The target is an antibiotic biosynthesis monooxygenase.

Target sequence: MEYNAAFFGLQEVYFLVLKEEKGEQFALEMLKKVMERTLGKAYTFAGFRKGDPHSFARVVEGRDEAVGLHVEFPEVTERAIVYQFHTDPFPNLKGHVDSEKLDAAYMKFKVEFLLGKDWSYRTTKHLWNGDAYTEHVIEKK

Starting nanobody, numbered sequentially and not by an antibody scheme: QLQLVESGGGLVQAGGSMRLSCAASRNIIDYYIGWHRQAPGKQRELVAKIFGTKTDYADSVKGRFTISRDNTKNTVYLQMNSLKVEDTAVYYCAALNFRKADLYWGQGTQVTVSS

Predicted complex (target, then binder):
Amino acid sequence: MEYNAAFFGLQEVYFLVLKEEKGEQFALEMLKKVMERTLGKAYTFAGFRKGDPHSFARVVEGRDEAVGLHVEFPEVTERAIVYQFHTDPFPNLKGHVDSEKLDAAYMKFKVEFLLGKDWSYRTTKHLWNGDAYTEHVIEKK
Amino acid sequence: QLQLVESGGGLVQAGGSMRLSCAASRNIIDYYIGWHRQAPGKQRELVAKIFGTKTDYADSVKGRFTISRDNTKNTVYLQMNSLKVEDTAVYYCAALNFRKADLYWGQGTQVTVSS
């Protein structure tokens, strides 16, 4: 399960080019659209039950591992999911964009698409802050 | 553009066997291929998938269904044994390439299991 540097590196370069040419907000919106298209197709192929935290963990872990990300789900309940990145997906964007804004480009999609609008997430730890992993806590409102 | 055509569906008695085929219009080596099914009034579900030599199955069909492929014919098969009435559904072939963000579906083939 090796980090796919070519896959993520191309996305990083496109983000930086778009940021330079059109600004940060445009670059974030384009990344969001790319994530929606690619992750949506991967999750649809894998098959999930909307609103089911166990299917969230299964399809998200499967896709992340397929692209070489080490992720963990230390808690999966009917009301909460703890989702950890032990691999930084975009290490070359550190210092070029706020981590919260970058993560939102895919985390908002993952939560809404797989769980629905009555779920939300918050970030409690982040690799860019020197933590051992990035941690998102996803909870039913 | 990848086209997928399912065949082999029909009527079968419970306890029987049936083999579905999914013929691809071109090489599928770099694709995850999956069989999904949708019963009336239910959500579509993945029942089996294959990539390379790695296979995976839904619990409801494990031990009864076998997915396989013949790369020389660009074809993927679903062998269904010990069929049950609850296996009645439209079966769809799907192909996913992660790198190109491509997802293709066939038109489906009806499988009806009678008691």

All structures here are predicted, and all effects on binding are computed from their interfaces rather than measured.

The starting nanobody serves as the template, the best design so far. The first mutant has valine in place of Tyr32 in CDR1 and tyrosine in place of Leu103 in CDR3. Both original residues rest on target Phe45, and Leu103 also meets target Lys41 and Thr44. The mutant ranks far worse. No reliable complex is predicted, and although crowding at 103 or lost packing at 32 could be responsible, the two cannot be separated.

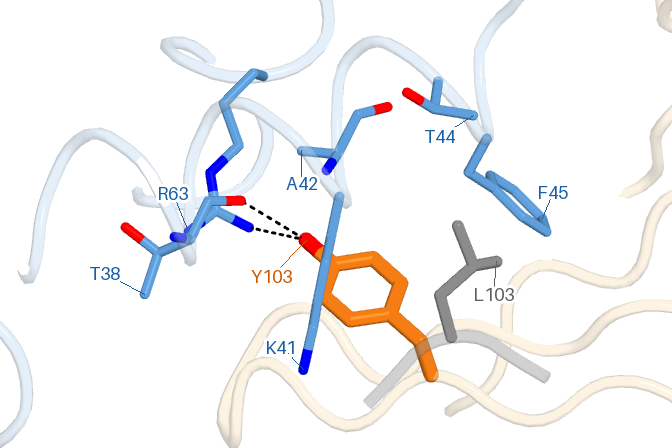
Tyrosine (orange) in place of Leu103 (gray), with target Thr38, Lys41, Ala42, Thr44, Phe45 and Arg63 in blue. Each close-up shows one of several predicted models, with close polar atoms joined by dashes; the text counts only contacts that most of the models share.

Isoleucine in place of Lys49 changes a CDR2 residue that only grazes target Phe45. Predicted binding is reduced. The nanobody's placement becomes uncertain, perhaps because a stiff, branched side chain fits beside the ring less easily than flexible lysine.

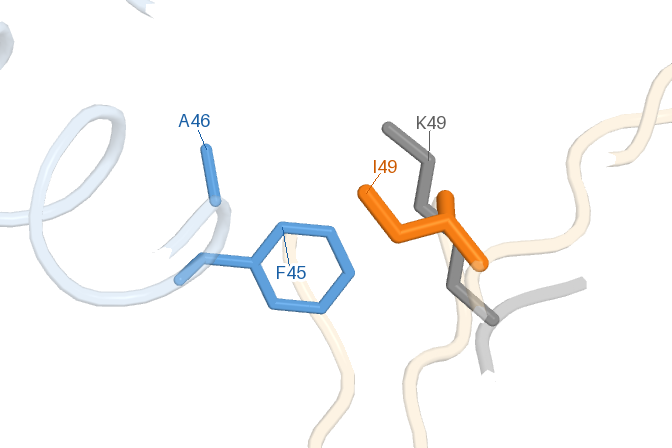
Isoleucine in place of Lys49, with target Phe45 and Ala46.

Leucine in place of Phe98 removes a CDR3 ring that lies against target Ala42, Arg63 and Ala66. This mutant ranks about level with the template. Leucine makes only light contact with target Ala42 and Arg63, while binder Lys49 settles onto target Phe45, which may offset the looser fit. The template keeps Phe98.

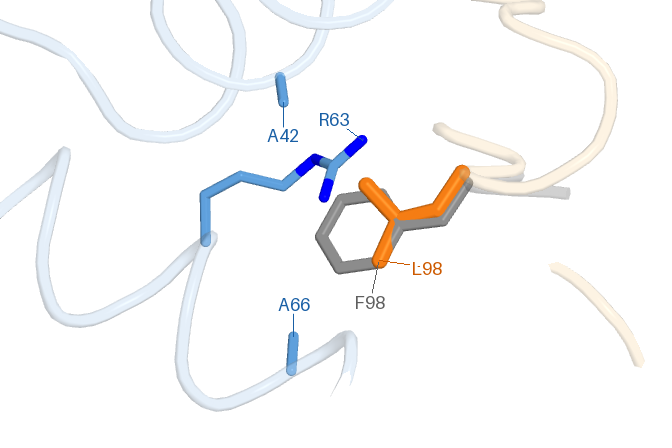
Leucine in place of Phe98, with target Ala42, Arg63 and Ala66.

The next mutant pairs leucine in place of Phe98 with glycine in place of Ala101. Phe98 has the contacts just described, while Ala101 sits against target Thr38 and hydrogen-bonds through its backbone to target Lys41. The pair is predicted to impair binding, and it gives no dependable pose. Since the leucine alone is neutral, glycine is the likely cause in this combination: it removes a packing methyl group and may make the loop too flexible.

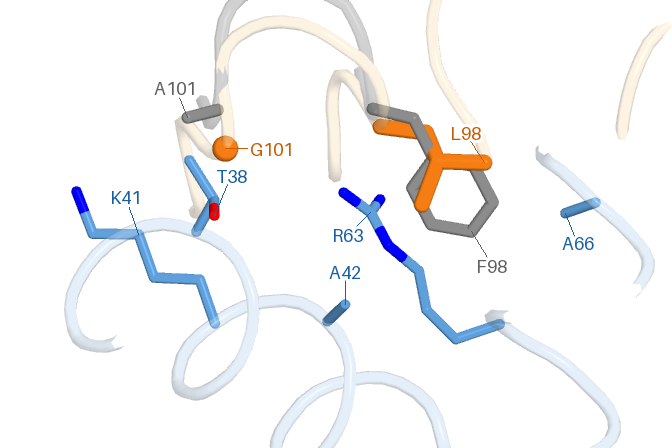
Leucine in place of Phe98 and glycine in place of Ala101, with target Thr38, Lys41, Ala42, Arg63 and Ala66.

Isoleucine goes in place of both Phe98, which contacts target Ala42, Arg63 and Ala66, and Leu103, which contacts target Lys41, Thr44 and Phe45. The result is far inferior by the score, with a complex too uncertain to read. Both positions stay hydrophobic, so the trouble may be shape, as isoleucine branches next to the backbone. Neither mutation can be blamed individually.

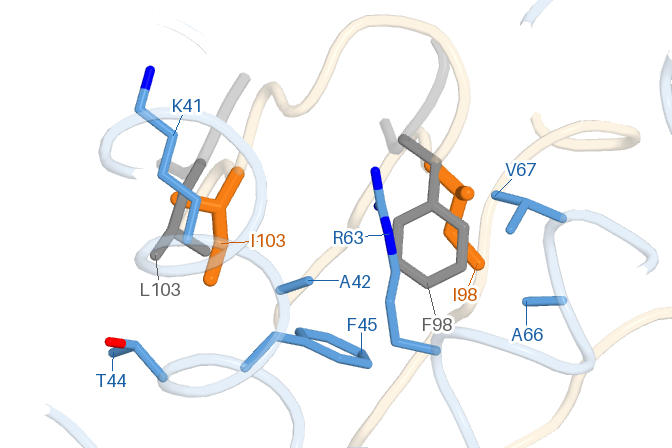
Isoleucine in place of both Leu103 and Phe98, with target Lys41, Ala42, Thr44, Phe45, Arg63, Ala66 and Val67.

Methionine in place of Gly34 adds a long side chain at a CDR1 position in marginal contact with target Phe45. This is expected to hurt binding badly. No convincing binding mode emerges. A plausible reading is that glycine leaves room for the target's ring and methionine takes that room away.

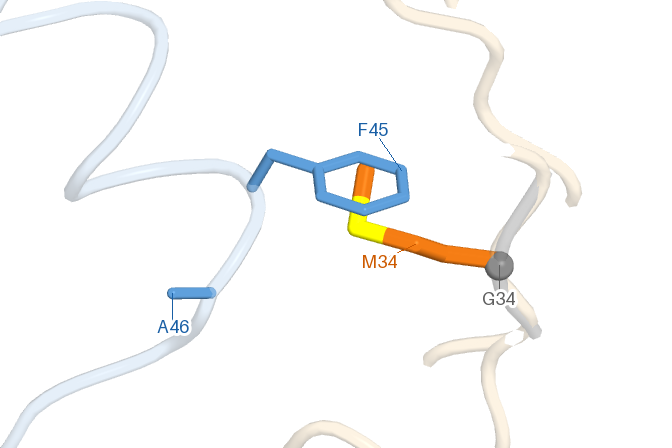
Methionine in place of Gly34, overlaid on the template's pose, with target Phe45 and Ala46.

Glutamine in place of Leu103 puts an amide where the leucine lies across target Lys41, Thr44 and Phe45. Predicted binding is greatly reduced, and the new contacts cannot be assigned. The lysine stem, threonine methyl and aromatic ring probably offer a mostly nonpolar surface, where an amide would shed its water for little return.

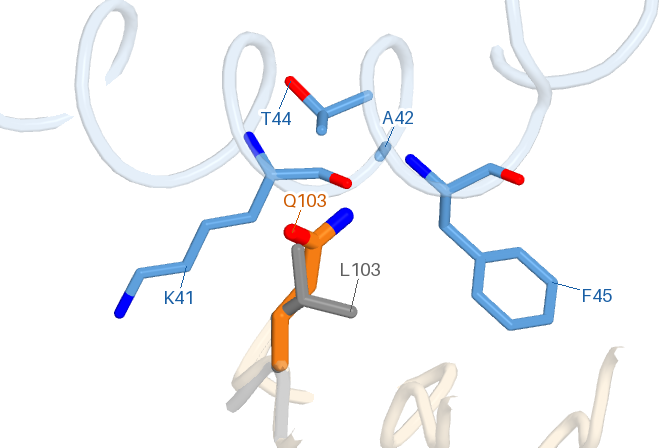
Glutamine in place of Leu103, overlaid on the template's pose, with target Lys41, Ala42, Thr44 and Phe45.

In CDR1, leucine in place of Tyr32 comes together with phenylalanine in place of Ile33. The tyrosine leans on target Phe45, which the isoleucine only brushes. Predicted binding is essentially unchanged. Leu32 takes over the packing and Phe33 stays peripheral, suggesting that position 32 can supply nonpolar contact without being aromatic. Neither mutation is carried forward.

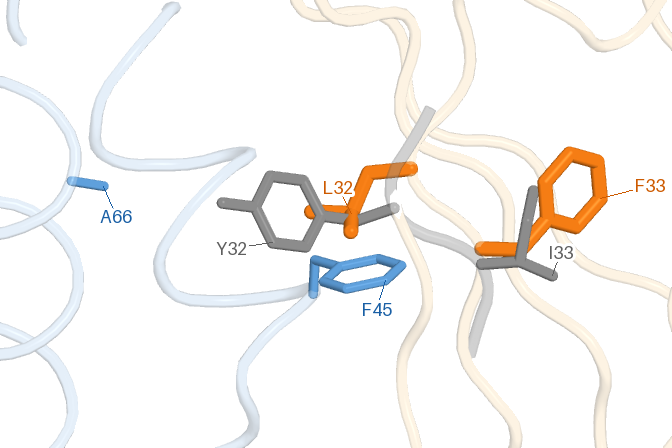
Leucine in place of Tyr32 and phenylalanine in place of Ile33, with target Phe45 and Ala66.

With glycine in place of Leu103, the binder has no side chain at the position that meets target Lys41, Thr44 and Phe45. The mutant ranks far below the template and has no well-defined pose. Lost hydrophobic contact and a looser backbone could both contribute.

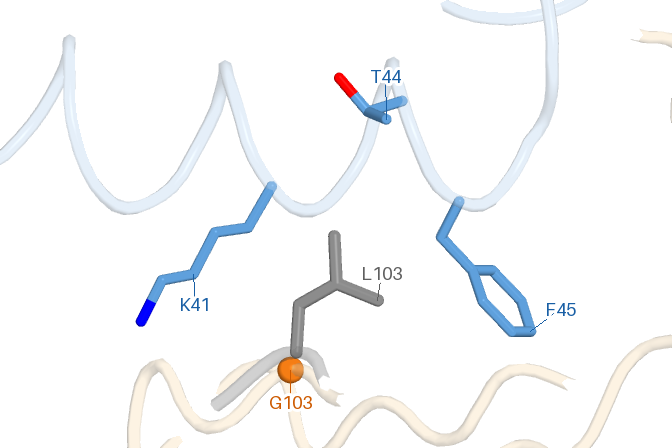
Glycine in place of Leu103, with target Lys41, Thr44 and Phe45.

Arginine in place of Ala95 brings a long, charged side chain to a CDR3 position that scarcely reaches target Phe45. The mutation is predicted to impair binding severely. There is no trustworthy complex to inspect, but arginine may be hard to accommodate at the base of the loop, between binder Ala94 and Leu96, which both press on that ring.

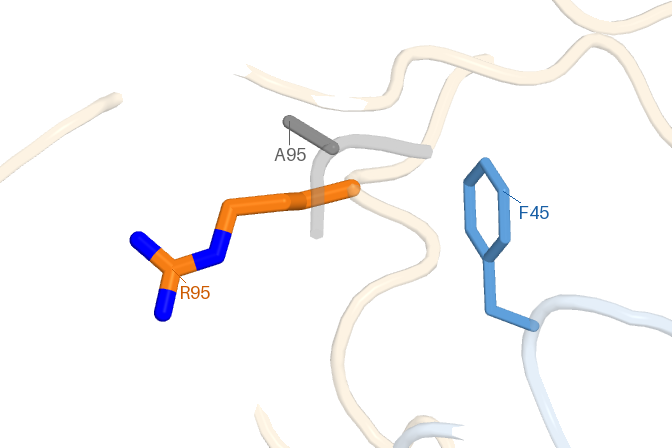
Arginine in place of Ala95, overlaid on the template's pose, with target Phe45.

Valine in place of Leu103 offers a shorter aliphatic group to the leucine's partners, target Lys41, Thr44 and Phe45. By the score it is far inferior, and its placement on the target is unresolved. Hydrophobicity alone seems insufficient here, and leucine's reach and shape probably matter too.

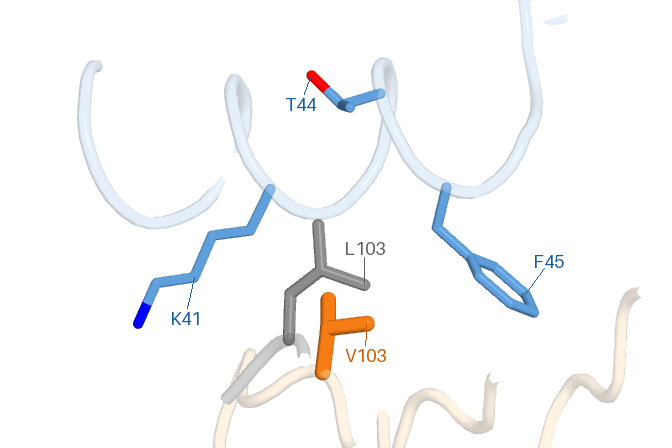
Valine in place of Leu103, with target Lys41, Thr44 and Phe45.

Methionine in place of Ala95 lengthens a residue that has just a glancing contact with target Phe45. The ranking hardly moves, and the template keeps alanine. Methionine touches the ring as lightly as before. Because a long neutral chain is tolerated, arginine's problem at this position is more likely its charged, bulky tip than length as such.

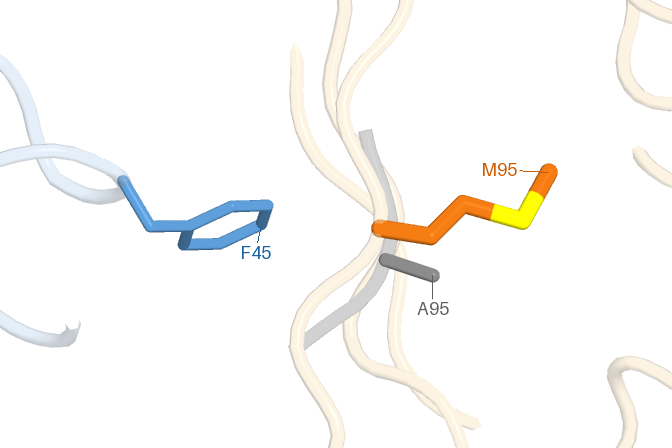
Methionine in place of Ala95, with target Phe45.

Methionine in place of Arg99 alters a CDR3 residue with no consistent target contact. Predicted binding is improved, and this mutant becomes the template. Met99 lies against target Phe7, and binder Lys49 closes onto target Phe45. Flexible, nonpolar methionine suits an aromatic surface, so the Phe7 contact is the likelier reason, especially as the same Lys49 contact appears earlier without a net gain.

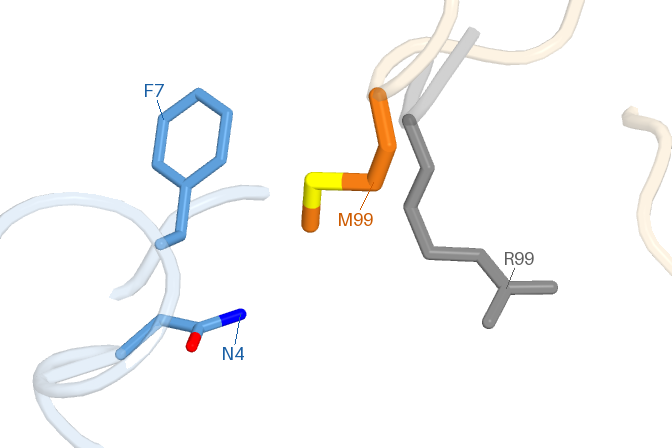
Methionine in place of Arg99, with target Asn4 and Phe7.

On the Met99 template, leucine in place of Phe98 again replaces the ring that contacts target Ala42, Arg63 and Ala66. The mutant ranks far better and is adopted as the template. Leucine now fits against target Ala42 and Ala66, small nonpolar helix residues. The same mutation is neutral next to Arg99, so its benefit depends on its neighbour. Met99 may hold the loop where leucine can seat well.

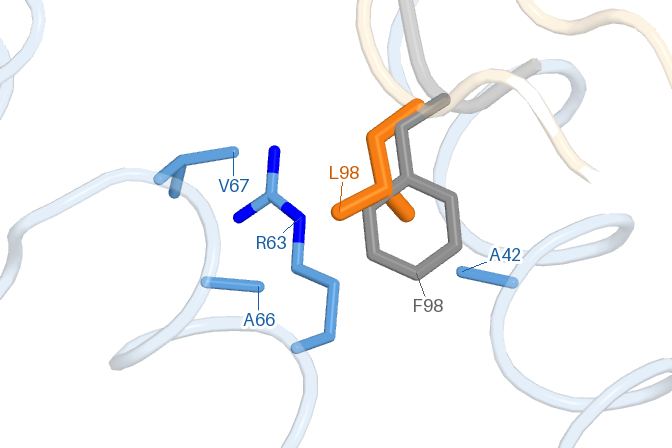
Leucine in place of Phe98, with target Ala42, Arg63, Ala66 and Val67.

Threonine in place of Ile28 in CDR1 is combined with glutamate in place of Asp102 in CDR3. Ile28 has no lasting contact with the target, and Asp102 only skims target Lys41. Together they are expected to help binding, and both enter the template. Thr28 still has no steady partner and Glu102 remains at the fringe of target Lys41, so the contacts do not explain the gain, and neither mutation can be credited alone.

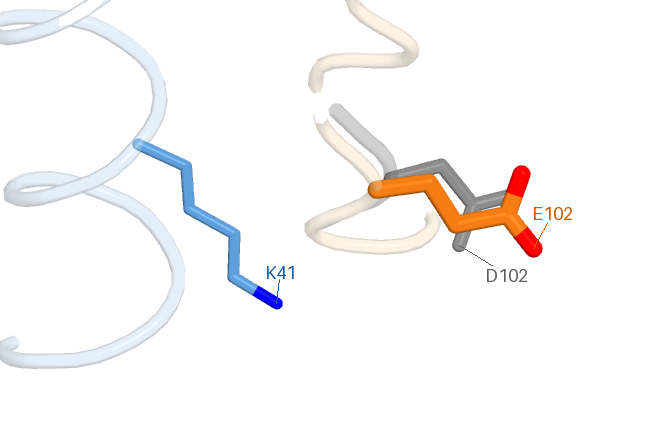
Glutamate in place of Asp102, with target Lys41.

Glutamine in place of Leu98 introduces a polar side chain where, in the current template, leucine rests on target Ala42. Predicted binding stays about the same. Gln98 hydrogen-bonds to target Arg63 through both backbone and side chain, and sits against target Ala66. These interactions may just repay the lost leucine contact and the cost of desolvating an amide. Leucine is retained.

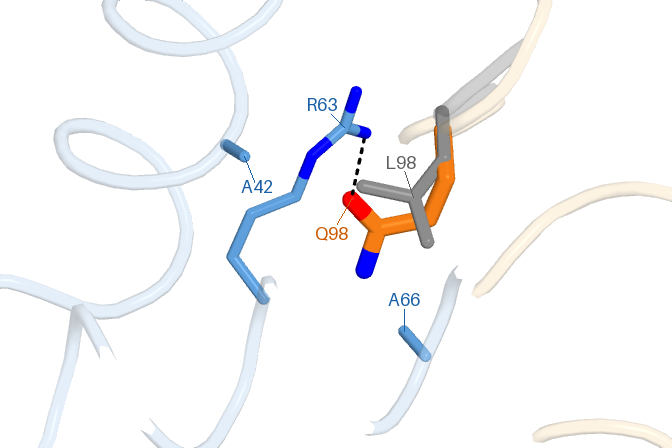
Glutamine in place of Leu98, with target Ala42, Arg63 and Ala66.

The best design overall has threonine in place of Ile28, leucine in place of Phe98, methionine in place of Arg99 and glutamate in place of Asp102. It ranks far better than the starting nanobody, and its interface is predicted with confidence.

Final sequence: QLQLVESGGGLVQAGGSMRLSCAASRNTIDYYIGWHRQAPGKQRELVAKIFGTKTDYADSVKGRFTISRDNTKNTVYLQMNSLKVEDTAVYYCAALNLMKAELYWGQGTQVTVSS

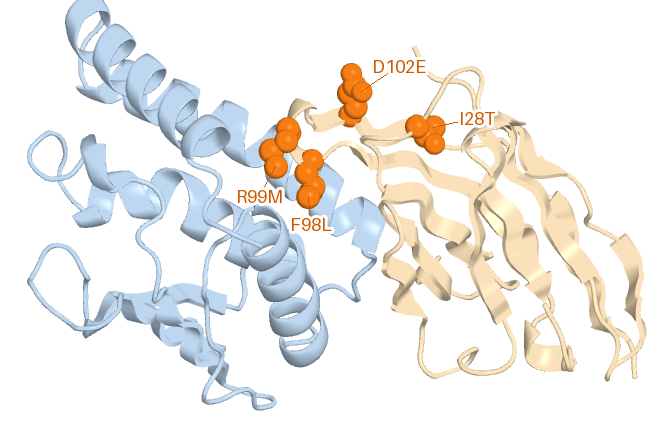
The whole final complex, with the target pale blue, the binder pale orange and the side chains that differ from the start as orange spheres.

The predictions favor a binder that surrounds the helix residue Phe45 of the target with close, largely nonpolar packing. Binder Tyr32, His36, Lys49, Ala94, Leu96 and Leu103 do this, with His36 also hydrogen-bonding to its backbone. From the framework, Leu46 covers target Ala46, and Gln43 hydrogen-bonds to the backbone of target Phe48. Leucine is preferred at binder position 103, where every replacement tried, alone or paired, ranks far worse. Gly34 and Lys49 are best kept, and so is Ala101, which in the final design meets target Arg37 and Thr38 and keeps its backbone bond to target Lys41.

The clearest predicted gains come from CDR3, with methionine at 99 reaching target Phe7 and, beside it, leucine at 98 on target Ala42. Glutamine serves about equally at 98, where it bonds to target Arg63. Binder Thr28 and Glu102 are favored as a pair, for unclear reasons. The changes to avoid in the binder are bulk at 34, isoleucine at 49, arginine at 95, probably glycine at 101, and a shorter or polar side chain at 103.